# Editing a nanobody against a Pseudoalteromonas GTPase

The starting design was a nanobody aimed at an EF-Tu/IF-2/RF-3 family GTPase from Pseudoalteromonas, possibly a single domain of that protein. Every complex described here was computed, and every effect on binding was estimated from those models rather than measured. Numbering is sequential along each chain, not by an antibody scheme.

Target sequence: KVWEDKIVELAEALDSYIPEPERDIDKPFIMPIEDVFSIQGRGTVVTGRVEAGIINVNDEVEIVGIKETTKTTCTGVEMFRKLLDEGRAGENIGALLRGTKRDEVERGQVLAAPGTITPHTKFEAE

Starting nanobody: DVQLQESGGGLVQAGGSLRLSCAASGSIDRFYILGWWRQAPGKEREFVARITPFDTIELADSVKGRFTISIDSAENTLALQMNRLKPEDTAVYYCFARNGREYWGQGTQVTVSS

Computed backbone of the complex, before any changes:
């Protein structure tokens, strides 16, 4: 009993002592767009692998590259046919976008947290 | 590499039913769009039914109320239940999947006799 408390105390100390390396999820949200399609009655979905950060349902995001940057809102996230509240770095997701028509988004653009990417930076990366 | 294999086609009398299945070589849940298209002789391939993200099922007007599309994750298959079949439903039915790229099955023949 007493030594069980010491084990727990040691585990907590080890957790607090070991610094976590910066993870892709701690960076601003970035997801290159691989596919774009519309869903009747719901809107436009963009898909891709989240490269960095986290996107949450109701987040404001920017569509960057190729065309003038536009803003939109993520109203849904899905992975492997499951509805999620968020999409995290390393996951392949579909993001539902409010008020964005299929023609306004194309493969090769990037979905990103506001202010994260400029069109110049995107071209250089490609 | 993704392979799609249809089964369940055949000859059926008008008013009858058939159930098509499509097996995928990988996990079927990874595809954002799964569906069925069909092609009658001398006609262009046409949309029949699809499942998209966010619990959305879309059916062509010509099959609404008669066809049901579903996924069986446990069997890793996409299904199309076809009821009250009509001669105009005669076609080769193709399984379709999309995740960045489009994948098509080889097709299964459905023939509905009068």
């Amino acid at each position: 009993k007493v030594w069980e408390d010491k084990i727990v105390e040691l585990a907590e100390a080890l957790d607090s002592y070991i610094p976590e390396p910066e993870r892709d999820i701690d960076k601003p949200f970035i997801m290159p767009i691989e596919d774009v399609f519309s869903i009747q009655g719901r809107g436009t979905v963009v898909t891709g692998r989240v490269e960095a950060g986290i996107i949450n349902v109701n987040d404001e995001v920017e569509i960057v590259g190729i065309k003038e940057t536009t803003k939109t809102t993520c109203t849904g996230v899905e992975m492997f046919r499951k509805l999620l509240d968020e999409g995290r770095a390393g996951e392949n997701i579909g993001a539902l976008l409010r008020g964005t028509k299929r023609d306004e988004v194309e493969r090769g653009q990037v979905l990103a947290a506001p202010g994260t990417i400029t069109p110049h930076t995107k071209f250089e990366a490609e | 590499d993704v392979q799609l294999q249809e089964s369940g086609g055949g000859l059926v009398q008008a008013g009858g039913s058939l159930r098509l299945s499509c097996a995928a070589s990988g996990s079927i849940d990874r595809f954002y769009i799964l569906g069925w298209w069909r092609q009658a002789p001398g006609k262009e391939r046409e949309f029949v039914a699809r499942i998209t993200p966010f619990d959305t099922i879309e059916l062509a007007d010509s099959v609404k109320g008669r066809f049901t599309i579903s996924i069986d994750s446990a069997e890793n298959t996409l299904a199309l239940q076809m009821n009250r079949l009509k001669p105009e439903d005669t076609a080769v039915y193709y399984c379709f999947a999309r995740n960045g790229r489009e994948y098509w099955g080889q097709g299964t023949q459905v023939t509905v006799s009068s």

The nanobody sat across several target strands and a loop carrying F80 and R81. In CDR1, its D29 and R30 rested on target F80, while Y32 lay over target F37, T47 and I93. In CDR2, F54 nestled among target V45, V77, L83, L96 and their neighbours. The backbones of binder F31, Y32 and T52 hydrogen-bonded to target R81, and R98 in CDR3 formed a salt bridge with target D35.

## The loops around target F80 and R81

Trial 1 combined R30→Y and R98→N, and predicted binding was much weaker. The tyrosine leaned on target F80 as the arginine had, but the short, neutral N98 only grazed target D35. Losing that salt bridge was a plausible cost, although binder Y32, T52 and P53 also lost packing.

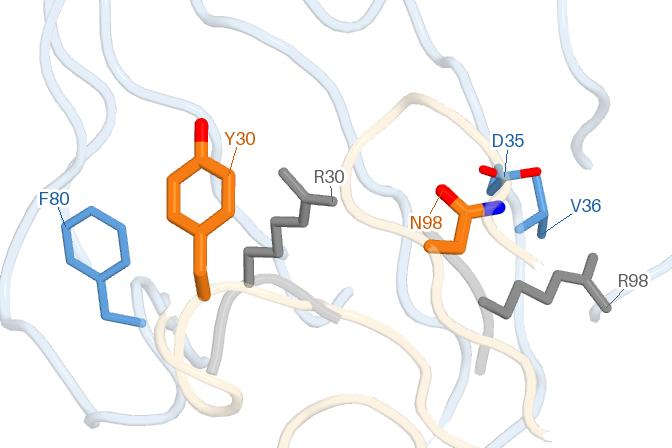
R98→N and R30→Y near target D35, V36 and F80, with old side chains gray, new ones orange and target residues blue. These views use one predicted model apiece and draw its polar contacts as dashes; a bond that most other predictions lack is treated as absent in the text.

Trial 2 made R30→K, I51→M, T52→D and G100→K, giving a far poorer predicted binder. No reliable pose emerged. Among other changes, the set put a charge where binder T52 had touched the hydrophobic target I39, but no single edit could be blamed.

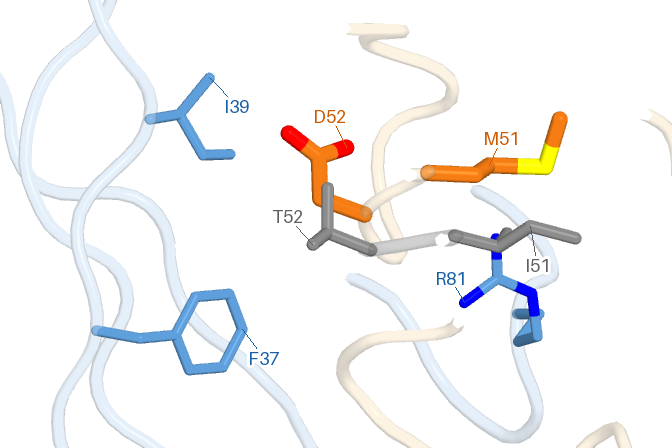
T52→D and I51→M with target F37, I39 and R81.

In trial 3, F54→H was predicted to weaken binding sharply, and the nanobody could not be placed with confidence. The phenylalanine had occupied a largely nonpolar pocket. Histidine is aromatic too, but its smaller, polar ring was probably a poor match for the target's valines and leucines.

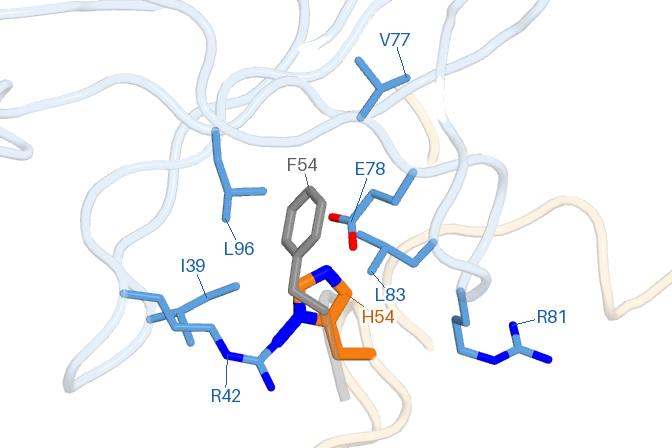
F54→H among target I39, R42, V77, E78, R81, L83 and L96.

Trial 4 tested F31→S, and the modelled interface deteriorated badly, leaving the pose uncertain. Binder F31 had bonded to target R81 through its backbone, which serine could also do, so the contacts did not explain the loss.

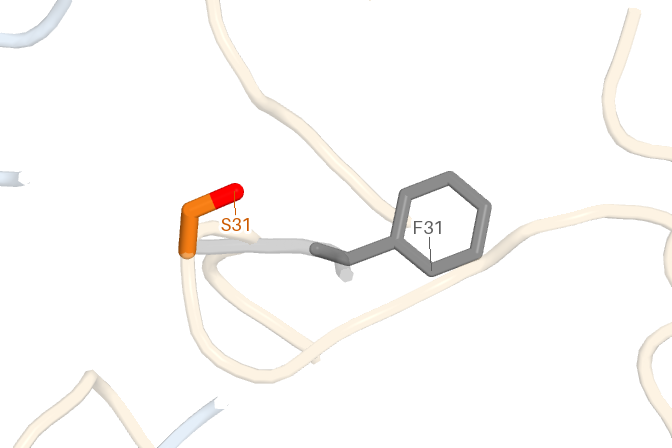
F31→S, with the variant laid onto the earlier pose and no target residue close enough to draw.

With Y32→G and D55→S in trial 5, predicted binding was weaker. Glycine kept the backbone bond to target R81 but gave up the ring's packing and its hydrogen bonds to the target backbone at N92 and I93. Binder position 55 made only glancing contact either way, so the missing ring was the likelier cause.

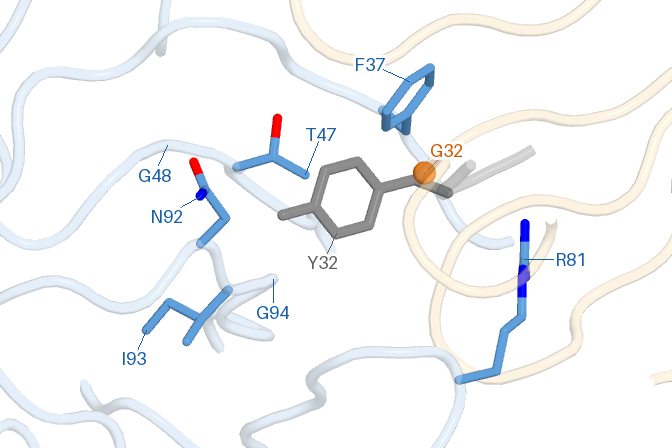
Y32→G beside target F37, T47, R81, N92 and I93.

## CDR2 beside target I39

Trial 6, P53→D, produced a poorer predicted binder. The proline had rested on target F37 and I39. Aspartate gained a salt bridge to target R81 but sat close to the like-charged target E78, and binder Y32 lost its bonds to target R81 and I93. The new ion pair apparently did not cover those costs.

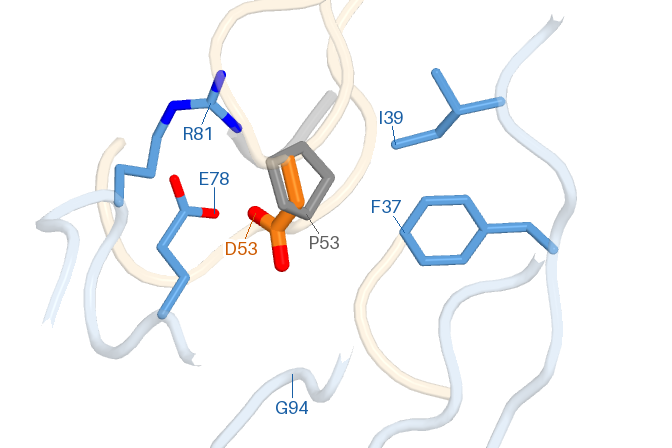
P53→D with target F37, I39, E78 and R81.

Trial 7 paired F54→W with E58→R and was predicted to weaken binding greatly. There was no dependable pose to inspect. Tryptophan may have been too large for the pocket, though the other edit also replaced a glutamate that had bonded to the backbone of target Q40.

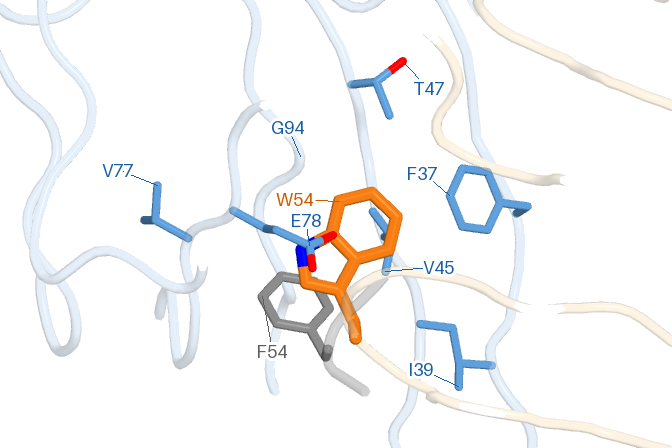
F54→W, laid onto the earlier pose, near target I39, V45, V77 and E78.

In trial 8, T52→L was predicted to strengthen binding. Both residues packed against target I39 and made a backbone bond to target R81, so the partners were unchanged. Leucine presumably offered the isoleucine a larger, fully nonpolar surface. This variant replaced the starting design as the current lead.

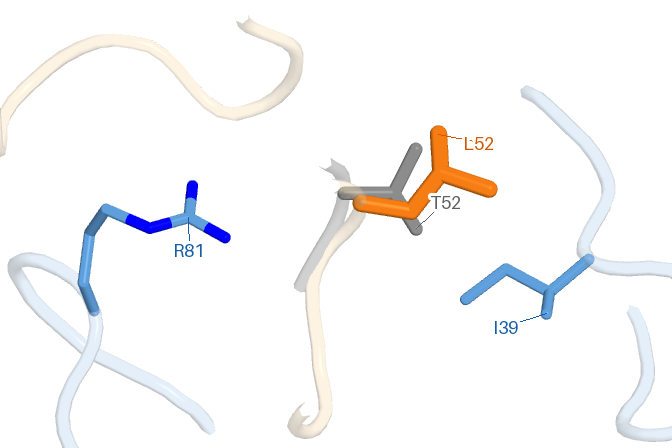
T52→L with target I39 and R81.

## CDR1 and CDR3 over the target's strands

Trial 9 brought together D29→L, Y32→W, R98→H and N99→F, and the modelled interface improved. Binder L29 kept the contacts with target F80 and R81. W32 gave up a hydrogen bond to target I93 but spread its larger ring onto target N92 and G94.

Binder H98 exchanged the salt bridge with target D35 for a hydrogen bond, packed on target F37, and removed a positive charge from near target R102. F99 hardly reached the target. Credit could not be divided among the edits, and all were carried into the current lead.

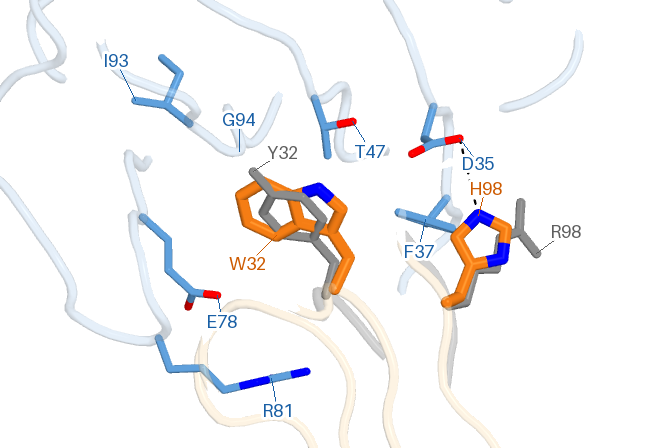
Y32→W and R98→H with target D35, F37, T47, R81, I93 and G94.

Trial 10 made W32→G, I33→T, P53→L and H98→R, and predicted binding was about the same. The packing of binder W32 vanished, and T33 drew back from target F37. However, binder L52 and L53 now covered that phenylalanine, F99 reached target T47, and R98 restored the salt bridge to target D35. These gains may have offset the missing ring. The current lead was kept.

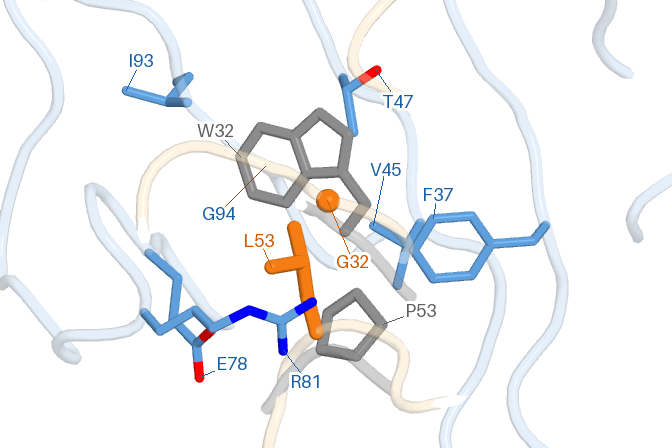
W32→G and P53→L with target F37, V45, T47, R81 and I93.

After L34→Q and P53→D in trial 11, predicted binding was far weaker, with no trustworthy pose. Binder L34 had scarcely met the target, so glutamine may have disturbed the nanobody itself. Aspartate at position 53 had already been unfavorable alone.

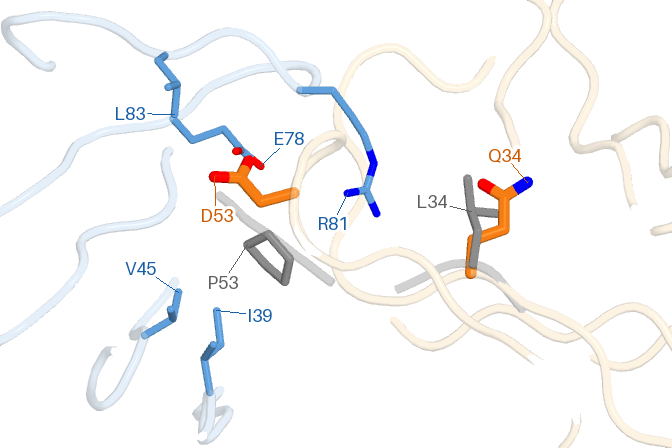
P53→D and L34→Q, laid onto the earlier pose, near target I39, V45, E78 and R81.

Trial 12 combined R30→Q, F31→S, I51→L and D55→G, and the result was a poorer predicted binder. Binder Q30 still touched target F80, S31 added a hydrogen bond to target R81, and positions 51 and 55 stayed marginal. Farther away, binder G100 lost its backbone bond to target D35. The local contacts gave no clear explanation, but serine at 31 had again accompanied a decline.

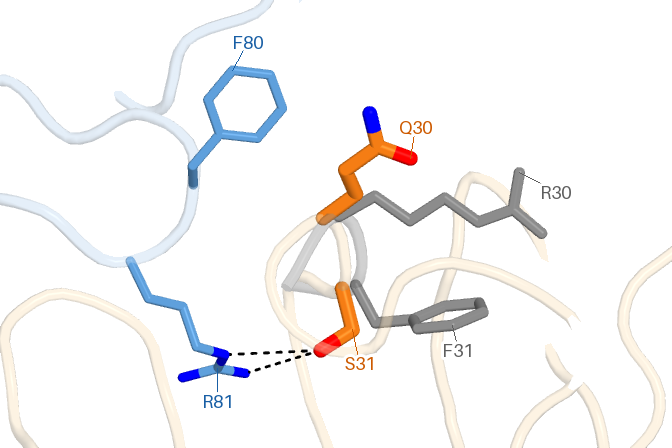
F31→S and R30→Q with target F80 and R81.

Trial 13 introduced W32→L, P53→Y, F99→R and G100→Y, and the modelled interface deteriorated severely. Binder Y100 gained a hydrogen bond to target E34, R99 remained peripheral, and Y53 faced target E78, R81 and G94 instead of I39 and V45. Binder L32, I33 and H98 all lost contact with target F37, suggesting that uncovering this ring was costly.

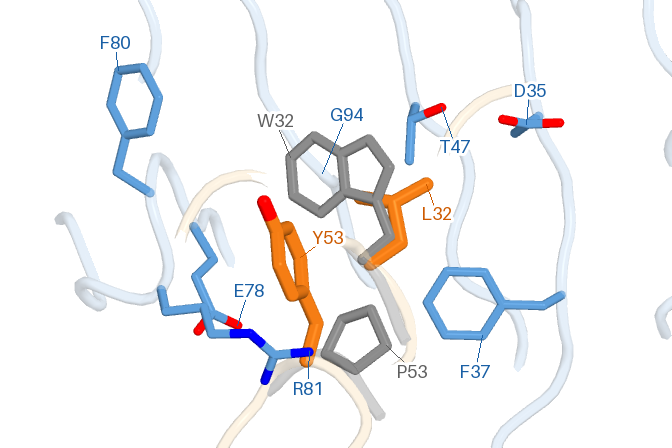
W32→L and P53→Y near target D35, F37, T47, E78 and R81, with the old binder laid onto the new pose.

## The CDR2 tip and its surroundings

In trial 14, W32→L with F54→N was predicted to weaken binding drastically, and no convincing pose was found. Both of the binder's broadly packed rings were gone, and a small polar amide was unlikely to suit the nonpolar pocket.

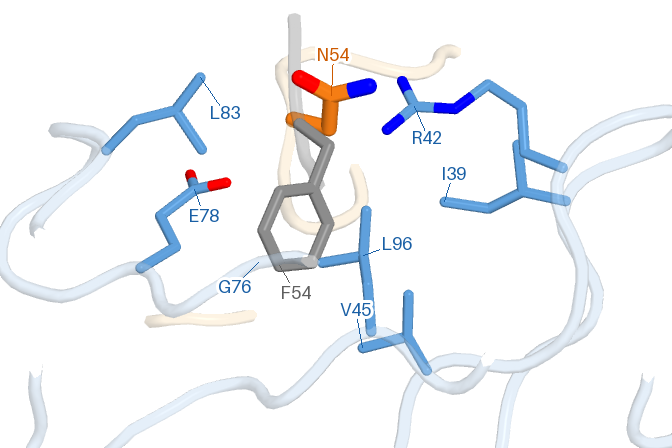
F54→N among target I39, R42, V45, E78, L83 and L96.

Trial 15 tried F54→R alone, and predicted binding was weaker. The arginine still reached target L83 and L96, but lost target V45, G76 and V77 and brought its charge near target R42. Binder D55 gained a salt bridge to target R81, evidently not enough to compensate. The pocket seemed to favor an uncharged ring of phenylalanine's size.

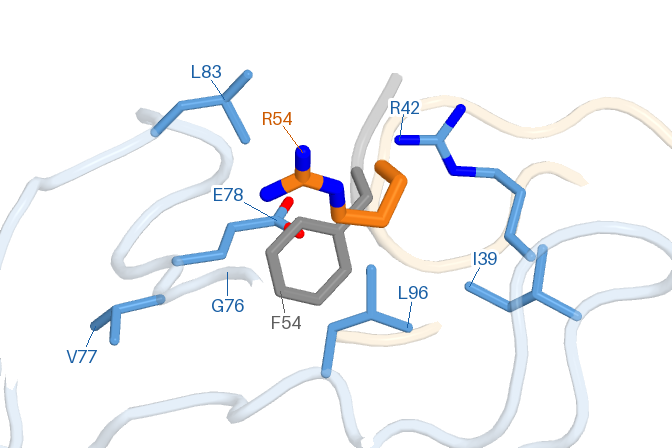
R54 replacing the binder's phenylalanine (F54→R) near target R42, V77, E78, L83 and L96.

Trial 16 made I33→V and T56→A, yielding a better predicted binder. The smaller side chains kept their partners, target F37 and I39 respectively. Binder P53 regained target F37 and F54 reached target I39, although D55 lay near the like-charged target E78. Trimming may have let the loops settle closer. Neither edit was tested alone, and both joined the current lead.

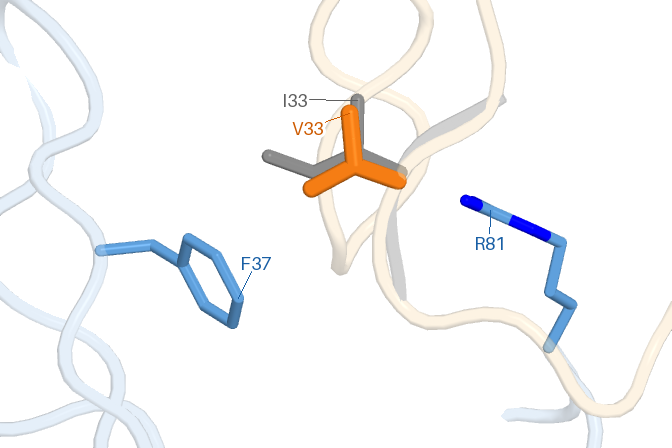
I33→V with target F37 and R81.

With V33→W, L52→R, P53→K and H98→V in trial 17, the modelled interface deteriorated greatly and the pose became unreliable. The set put bulk beside target F37, added positive charges near target R81, and removed the side chain that had bonded to target D35. Any of these could have contributed.

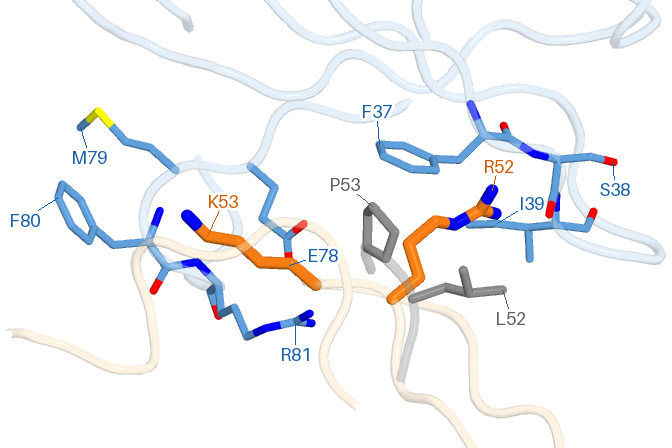
P53→K and L52→R, laid onto the earlier pose, near target F37, I39, E78 and R81.

## The patch around target N92 and D35

Trial 18, W32→R, was predicted to weaken binding. Arginine kept contact with target F37, T47 and N92 and hydrogen-bonded to the backbone of target I93, but no longer packed on I93 or G94. Binder L52 also slipped off target I39, and G100 lost its bond to target D35. A flexible, charged chain probably covered this patch less well than the flat indole.

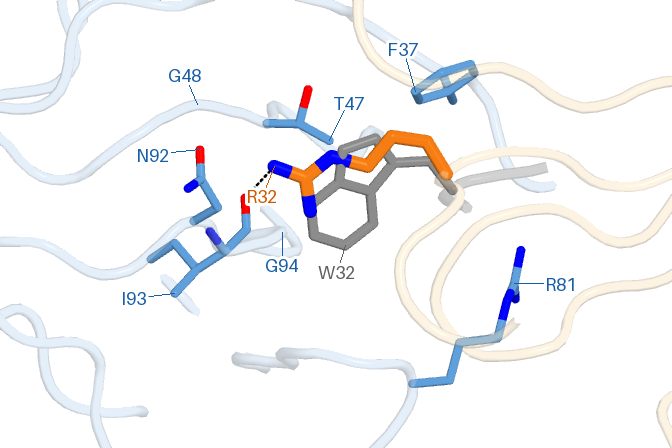
W32→R with target F37, T47, R81, N92, I93 and G94.

Trial 19 tested G100→H, which left predicted binding essentially unchanged. The histidine packed against and hydrogen-bonded to target E34, while the glycine's backbone bond to target D35 disappeared. The exchange looked even, and the current lead stayed.

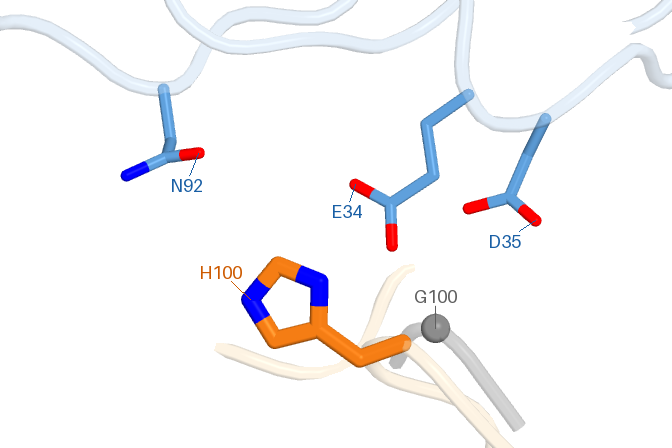
G100→H with target E34, D35 and N92.

## What this target wants from a binder

The best design was the one from trial 16, a far better predicted binder than the start, with a confidently modelled interface. It carried D29→L, Y32→W, I33→V, T52→L, T56→A, R98→H and N99→F.

Final nanobody: DVQLQESGGGLVQAGGSLRLSCAASGSILRFWVLGWWRQAPGKEREFVARILPFDAIELADSVKGRFTISIDSAENTLALQMNRLKPEDTAVYYCFAHFGREYWGQGTQVTVSS

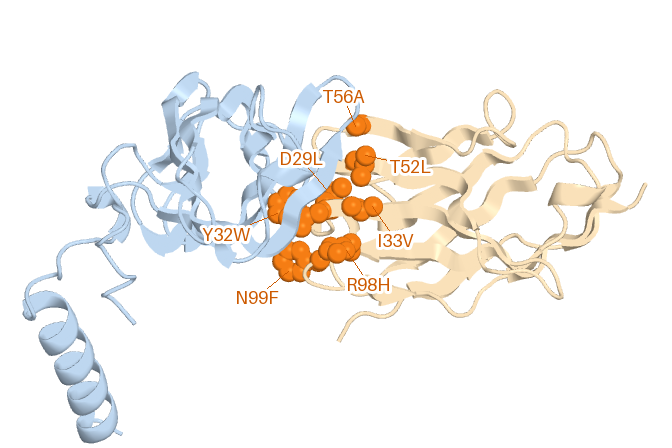
The whole final complex, with the target pale blue, the binder pale orange and the side chains that differ from the start as orange spheres.

The predictions favored phenylalanine at binder position 54, in the pocket lined by target V45, V77, L83 and L96. Every variant that replaced it fared worse. They also favored tryptophan at binder position 32, over target F37, T47 and N92 to G94, though one variant with rearranged packing held level without it.

Around target F37 and I39, the models preferred nonpolar side chains of modest size: binder V33, L52, P53 and A56. Of the retained edits, only T52→L showed its benefit in isolation. Binder position 98 did best with a side chain able to bond to target D35, and the backbones of binder residues 31, 32 and 52 held target R81.

The predictions argued against charges at binder positions 52 to 54, arginine at 32, serine at 31, and changes that uncovered target F37. A new salt bridge or hydrogen bond was no guarantee of stronger predicted binding, particularly when it came at the expense of nonpolar packing.